# Edits to a minibinder against Alistipes RuvC

Target sequence: MESPGSNSGRLTRSEILALDVATTTGYYSLHGSGAWRFHATRHRRTYLAFYRTLREFVLRHGIRRIVAEDVSFNAHNRDFRKLSELRGIVLLLSEELELLPVEFVNAASLKKFATGDGRADKGRMIAACIDDYRFHPSSHDEADAFLLFHYYVRKYRIR

Starting binder sequence: SKLEEFAKEASELLRGVKTFEDLNKAADDYEDQIYDYLDENYDDEDDEEYEAATKVNTENSKLLFKVYVEKLMELRAAQ

Structure prediction before any mutation:
Amino acid sequence: MESPGSNSGRLTRSEILALDVATTTGYYSLHGSGAWRFHATRHRRTYLAFYRTLREFVLRHGIRRIVAEDVSFNAHNRDFRKLSELRGIVLLLSEELELLPVEFVNAASLKKFATGDGRADKGRMIAACIDDYRFHPSSHDEADAFLLFHYYVRKYRIR
Amino acid sequence: SKLEEFAKEASELLRGVKTFEDLNKAADDYEDQIYDYLDENYDDEDDEEYEAATKVNTENSKLLFKVYVEKLMELRAAQ
């Protein structure tokens, strides 16, 4: 029996959103999945489009936990800075909406979970979705988000 | 259009690859080609034209991904 006045009811799978954060962001939840392409906003409005899209999804579907693939540091990768900035927007949104803390997952850990090999390429990740889960992603971004969702659900035994 | 030419060429290339490495390279090269093209041919004042091009790219990318998966499974079955 949950305590009166608590807003911390047990987290369920329907309250989880998995993200493969990038300018093309893969997403997966029980409410829907795919890829959000922010190329139409690549000039100055990419951050706002990302924020608004994510915020609307979270509120519409009652998301309480965002699970995201962590951004690996690489000082030579110009995309690293953009990815780190988008990660910051996810953190800001999570605090704004009083969600549970964002869970970040290491890329190698996800690959090892999905395939047994922490250096698996995109083809092996996609094949794992199809062969092991009968899930047919529409993009490699959606495939990674799908696996990230199941990584989290299995690790914490979410119902 | 140029976006359709790129997608057609990528589709033909994907169908002809013999290795997982070449399959993934072809897919990655297409993504780079598309982003370079969009960056070179649209600027801040072209929002509606850019949006239209992005819709075409989204549909082309979905179709190309089906080709990628078909070839991926073909190569895996031949192992």

The target is the crossover junction endodeoxyribonuclease RuvC from Alistipes, and the binder has 79 residues. The site has two parts: a strand and loop around target R37 to T46, and a patch formed by target D121 to D131 and P137 to H140. Binder helices 2 and 3 face both. All structures and effects on binding described here are computational predictions, not measurements.

Each mutant is compared with the parent sequence, meaning the best design up to that point. Edited positions always belong to the binder.

## 1. D44->L + Y50->N

Loop residue D44 grazes target H43, while Y50 in helix 3 lies against target H39 and A40 and hydrogen-bonds to the H39 backbone. The mutant scores below the parent sequence. L44 reaches target T41 and R44, and N50 bonds to the backbone of target A40 instead. These contacts may not compensate for the tyrosine and for a lost salt bridge between binder D39 and target R42.

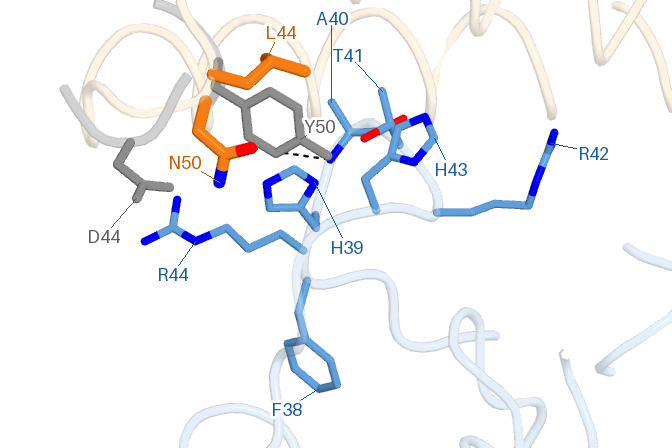
Y50->N and D44->L near target F38 to R44, with old side chains gray, new ones orange and target residues blue. The close-ups each come from a single predicted structure, whose polar contacts are dashed; the text follows the consensus of the predictions, so the two can differ.

## 2. Y35->S + D39->A + F65->L

In helix 2, Y35 brushes target H39 and D39 pairs with target R42. F65 in helix 3 rests on target I126 and P137 to H140. The predicted effect is strongly negative. A39 cannot form the salt bridge, and L65 no longer reaches target I126 or P137. The smaller leucine probably underfills this patch, although its share of the loss is not isolated.

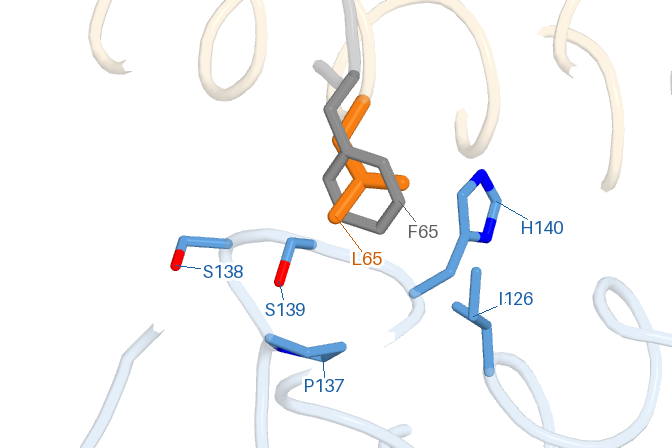
F65->L beside target I126 and P137 to H140.

## 3. E51->Y + Y68->E

Both positions lie in helix 3. E51 has no stable partner, whereas Y68 contacts target K122 and I126 and bonds to the G123 backbone. This pair scores below the parent sequence. Y51 also stays unengaged, and E68 trades the tyrosine's contacts for a hydrogen bond to target H140. A carboxylate is probably a poor substitute for a ring against these nonpolar atoms.

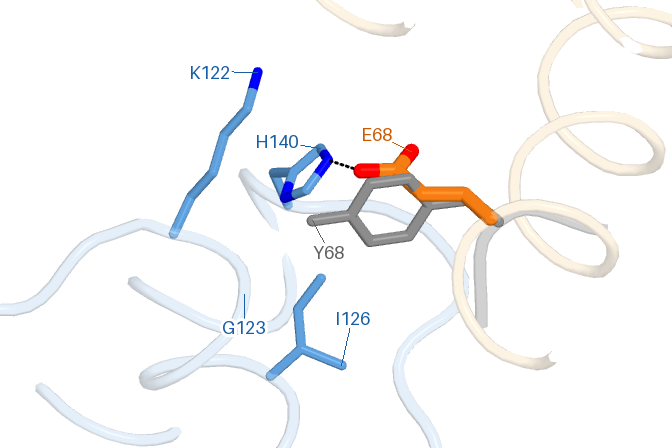
Y68->E with target K122, G123, I126 and H140.

## 4. Y50->M + T58->Y

Y50 bonds to the backbone of target H39, and T58, further along helix 3, touches target R37. The predicted effect is negative. Y58 still meets R37, but M50 contacts only target T41, and the salt bridge from binder D39 disappears. Methionine has no hydroxyl to supply the backbone bond, which may explain part of the decline.

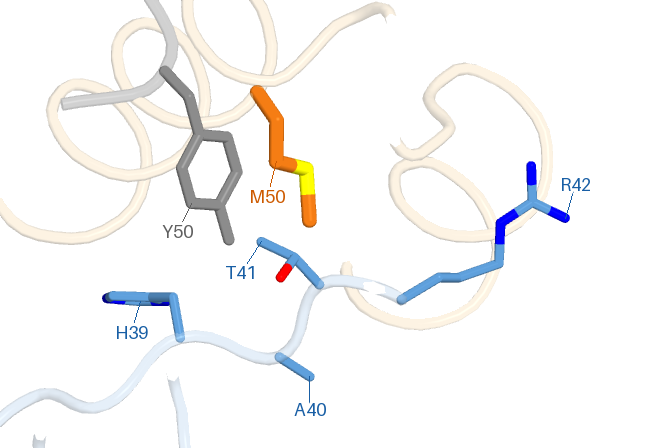
Y50->M beside target H39 to R42.

## 5. D28->G + Y50->F + E51->D

D28 in helix 2 forms a salt bridge with target K122, Y50 engages target H39 and A40, and E51 is free. The mutant scores far below the parent sequence. G28 loses the bridge, F50 touches target H39 and T41 without a hydrogen bond, and D51 only grazes H39. The missing polar interactions are likely causes, and glycine may also destabilize the helix.

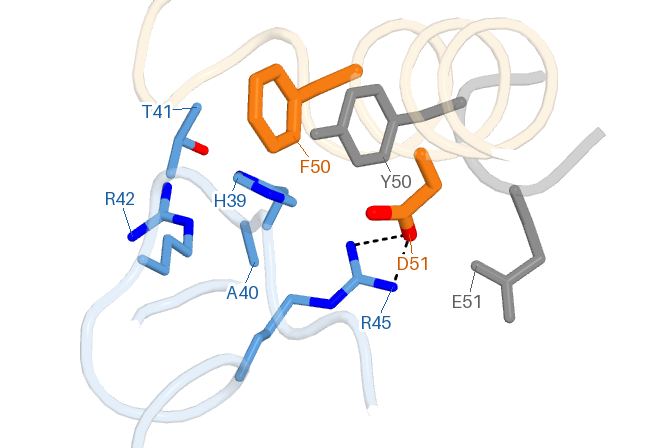
Y50->F and E51->D near target H39 to R42 and R45.

## 6. E31->Y + R76->K

E31 in helix 2 hydrogen-bonds to target H140. R76, near the end of helix 3, touches target A127 and pairs with D131. Together the edits have a negative predicted effect. K76 keeps both contacts, but Y31 abandons H140 and merely skims target K122. The lost hydrogen bond is a plausible cause, as is the loss of binder D39's salt bridge.

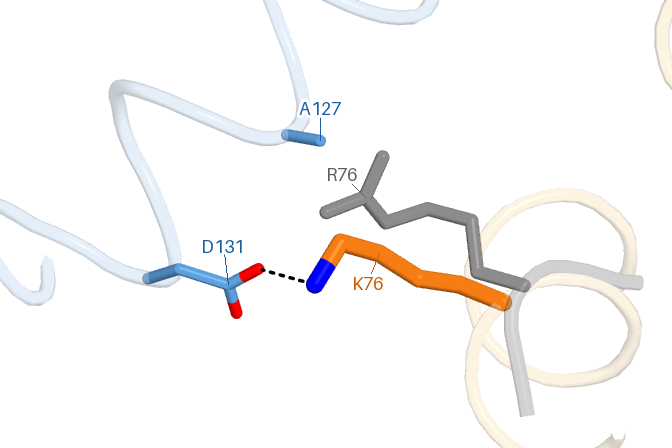
R76->K with target A127 and D131.

## 7. L38->F + T58->D

L38 in helix 2 makes no lasting contact, and T58 lies against target R37. The mutant scores above the parent sequence and replaces it. F38 now reaches target H39, D58 stays against R37, and binder D43 gains contact with target H43. A ring against the histidine and a negative charge beside the arginine could each contribute.

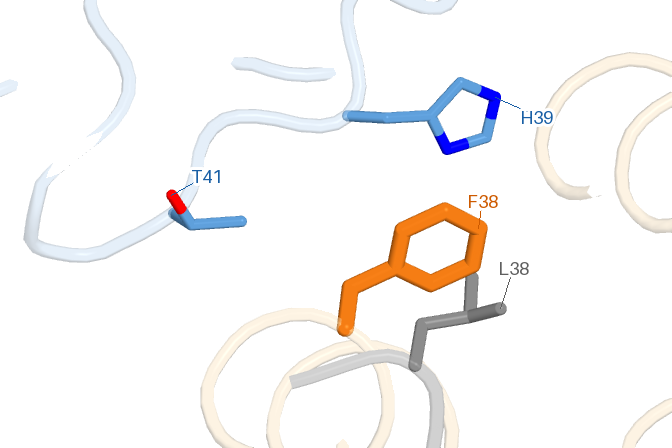
L38->F near target H39 and T41.

## 8. Y35->E + N57->D

In the new parent sequence, Y35 touches target R78, and N57 in helix 3 just reaches target H39. The predicted effect is positive, and both edits are kept. D57 hydrogen-bonds to H39, while E35 makes only slight contact. The binder loop also engages more closely: Y42 shares a backbone bond with target R42, D43 pairs with that arginine, and E45 meets target T46. Added acidity probably suits this arginine-rich region.

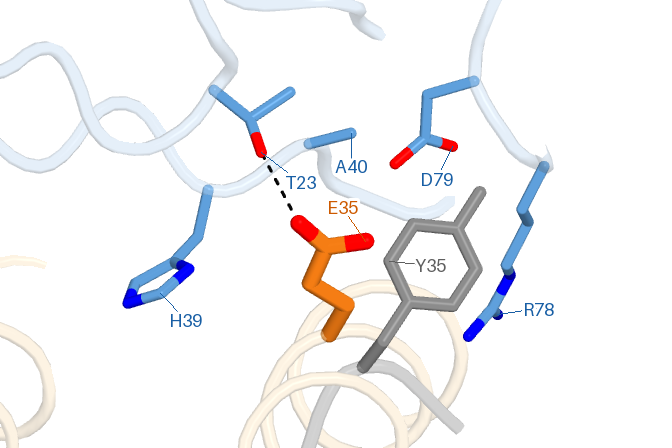
Y35->E with target T23, H39, A40, R78 and D79.

## 9. E45->K + Y50->F + L72->I

Loop residue E45 touches target T46, Y50 bonds to the target H39 backbone, and L72 in helix 3 covers target G123 and I126. The combination scores below the parent sequence. K45 shifts to target R44, F50 lacks the hydrogen bond, and I72 loses I126. Backbone bonds from binder E40 and Y42 to target R42 also vanish, so the cost may be spread across the interface.

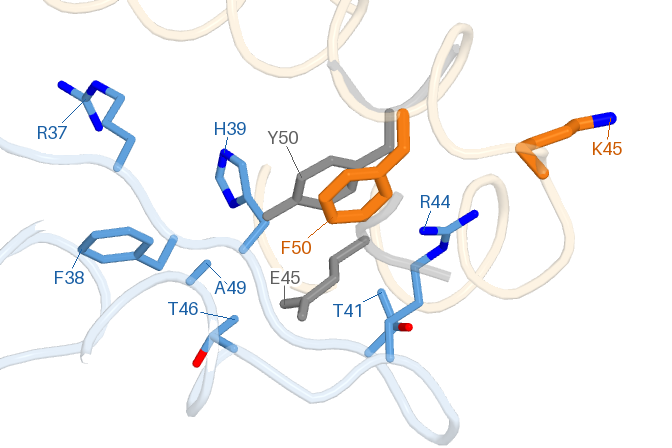
Y50->F and E45->K near target R37, H39, T41, R44 and T46.

## 10. D32->Y + T54->Y + R76->M

D32 in helix 2 has no partner, T54 in helix 3 lightly touches target R37 and H39, and R76 pairs with target D131. A large negative effect is predicted. Y32 remains free, and Y54 bonds to the R37 backbone and rests on H39, while binder Y50 stops packing against that histidine. M76 retains target A127 but loses the salt bridge. That loss, perhaps with crowding around H39, may outweigh the new contacts.

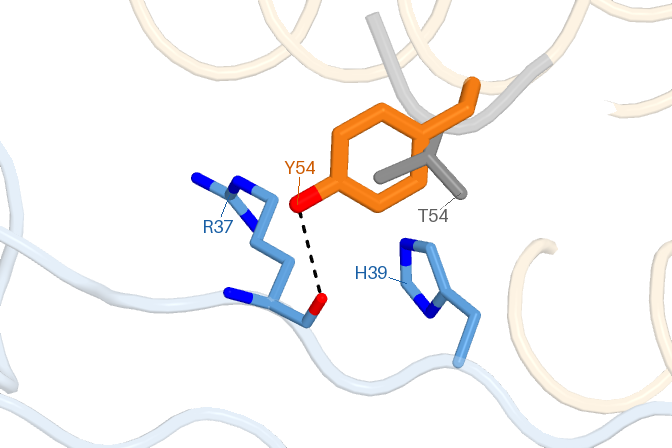
T54->Y beside target R37 and H39.

## 11. Y42->R + D57->E

Loop residue Y42 lies on target T41 and shares a backbone bond with target R42, while D57 bonds to target H39. The mutant scores below the parent sequence. The new arginine keeps the backbone bond but sits close to target R44, and E57 loses its hydrogen bond. Binder D43's salt bridge is also gone. Repulsion between the arginines plausibly disturbs the loop.

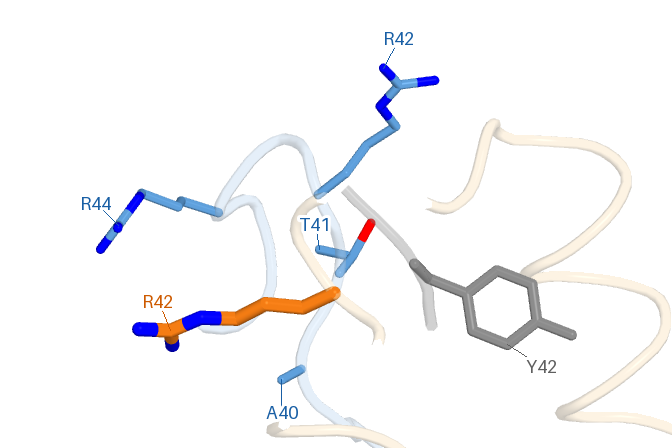
Y42->R among target A40, T41, R42 and R44.

## 12. E31->K + F38->V + R76->M

E31 now only brushes target H140, F38 rests on target H39, and R76 pairs with target D131. Here the predicted effect is strongly negative. K31 and V38 make no stable contacts, and M76 has no charge to offer D131. The binder shifts position and loses its bonds to target R42, probably because support is removed from both parts of the site at once.

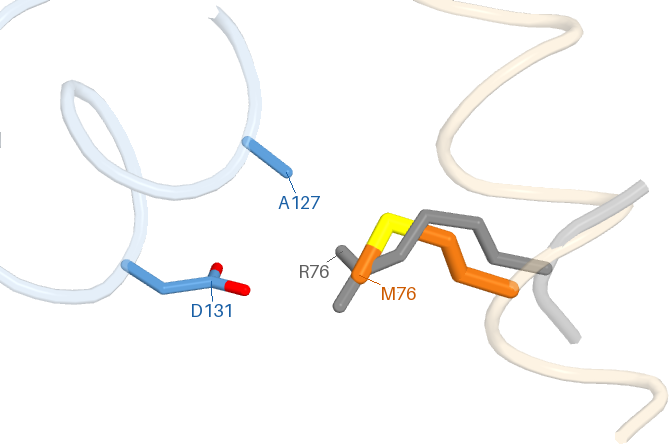
R76->M with target A127 and D131.

## 13. F38->I + D57->E

F38 and D57 both engage target H39, through packing and a hydrogen bond respectively. This mutant scores below the parent sequence. I38 still touches H39, and E57 keeps the bond while adding a salt bridge to target R37, so the local contacts do not explain the result. The loss of backbone bonds from binder E40 and Y42 to target R42 may matter more.

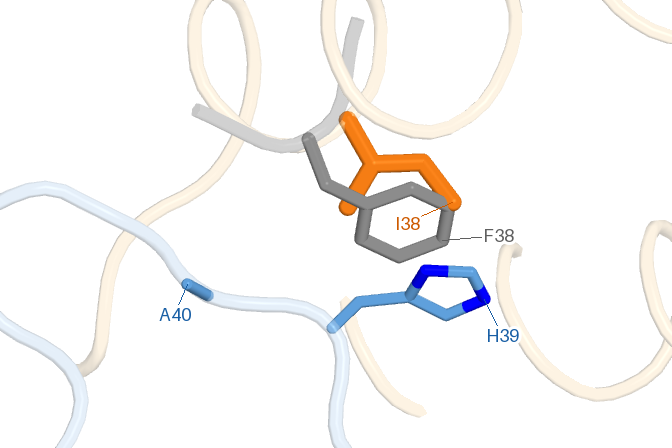
F38->I near target H39 and A40.

## 14. F38->P + D44->N

F38 lies against target H39, and D44 in this parent sequence pairs with target R44. The mutant falls far below the parent sequence. P38 hardly reaches H39, N44 has no stable partner, and the backbone bonds and salt bridge from binder E40, Y42 and D43 to target R42 are lost. Proline likely distorts helix 2, while asparagine removes a complementary charge.

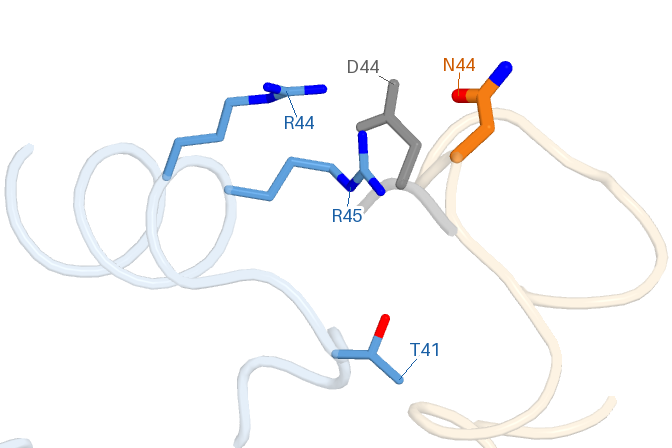
D44->N near target T41, R44 and R45.

## 15. A27->S + D39->F + M73->Y

A27 in helix 2 is unengaged, D39 shares a backbone bond with target R42, and M73 in helix 3 touches target I130. The predicted effect is positive, and the mutant becomes the parent sequence. S27 hydrogen-bonds to target K122. F39 lies on target T41 and R42 and forms a backbone bond with A40. Y73 spans target A127, I130 and D131, bonding to the last. Each edit adds contacts, so the gain may be shared.

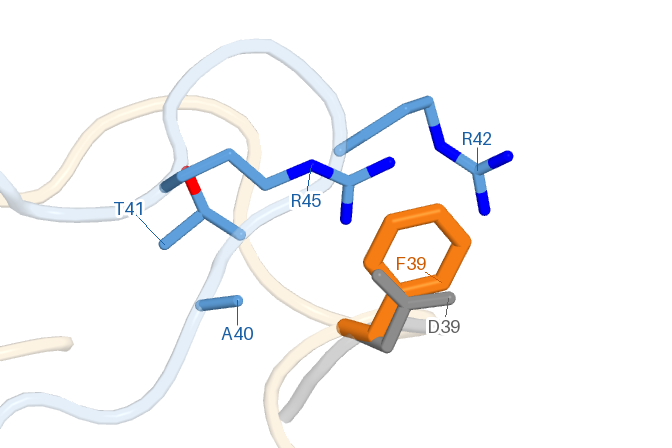
D39->F beside target A40, T41, R42 and R45.

## 16. F39->E + E45->V

F39 covers target T41 and R42, and E45 touches target T46. The mutant scores about level with the parent sequence, which is retained. E39 keeps T41 and bonds to the target R42 backbone, while V45 bonds through the backbone with target R44. Binder D43 exchanges its salt bridge for a hydrogen bond to T41. Gains and losses appear to balance, suggesting that position 39 need not be aromatic.

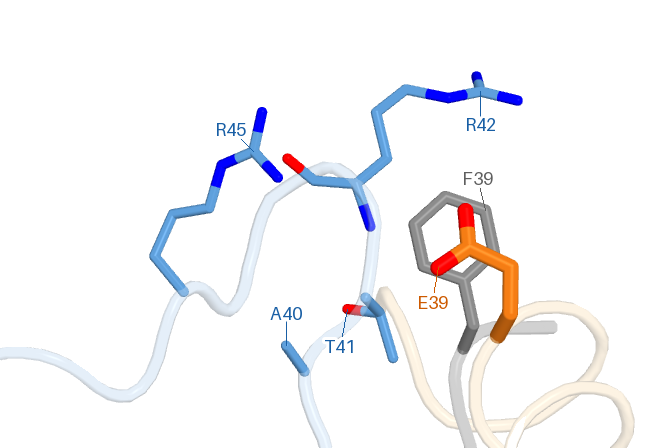
F39->E beside target A40, T41, R42 and R45.

## 17. E35->A + F39->Y

E35 now hydrogen-bonds to target H39, and F39 contacts target A40 to R42. The predicted effect is essentially neutral, so the parent sequence stands. Y39 reproduces the phenylalanine's contacts, whereas A35 only grazes H39. The hydrogen bond from E35 therefore seems dispensable in this setting.

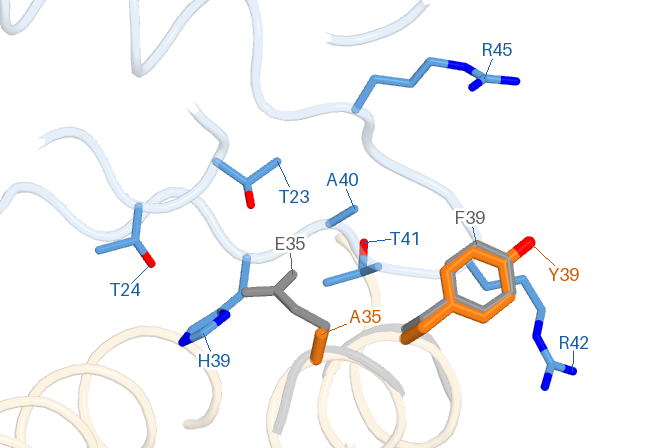
F39->Y and E35->A near target T23, T24 and H39 to R42.

## Final design and requirements of the site

The best design is mutant 15, which carries A27->S + Y35->E + L38->F + D39->F + N57->D + T58->D + M73->Y. It scores far above the starting binder, and its interface is predicted with confidence.

Final sequence: SKLEEFAKEASELLRGVKTFEDLNKASDDYEDQIEDYFFENYDDEDDEEYEAATKVDDENSKLLFKVYVEKLYELRAAQ

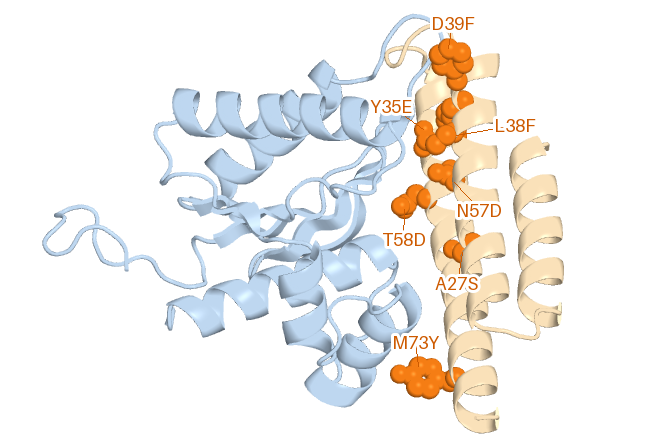
The final complex, with the target pale blue, the binder pale orange and side chains that differ from the start as orange spheres.

Because every mutant combines edits, preferences at single positions remain inferences. On the patch around target I126, the predictions favor large aromatic or nonpolar side chains at binder F65, Y68, L72 and Y73. Polar partners surround them: binder N24, S27 and D28 at target D121 and K122, binder E31 at target H140, and positively charged binder R76 at target D131.

Along the target strand and loop, the predictions favor binder F38 and Y50 against H39, with the tyrosine hydroxyl available to its backbone. They also favor aspartates at binder 57 and 58, both of which pair with target R37 in the final model, and an acidic binder loop whose backbone follows target T41 to H43. Binder positions 35 and 39 appear more tolerant, accepting glutamate or alanine and phenylalanine, tyrosine or glutamate, respectively.

The changes to avoid, as predicted, are positive charges facing the target's arginine-rich loop, glycine or proline in helix 2, loss of the charge at binder 28 or 76, glutamate at binder 57, and replacement of the rings at binder 38, 50, 65 or 68.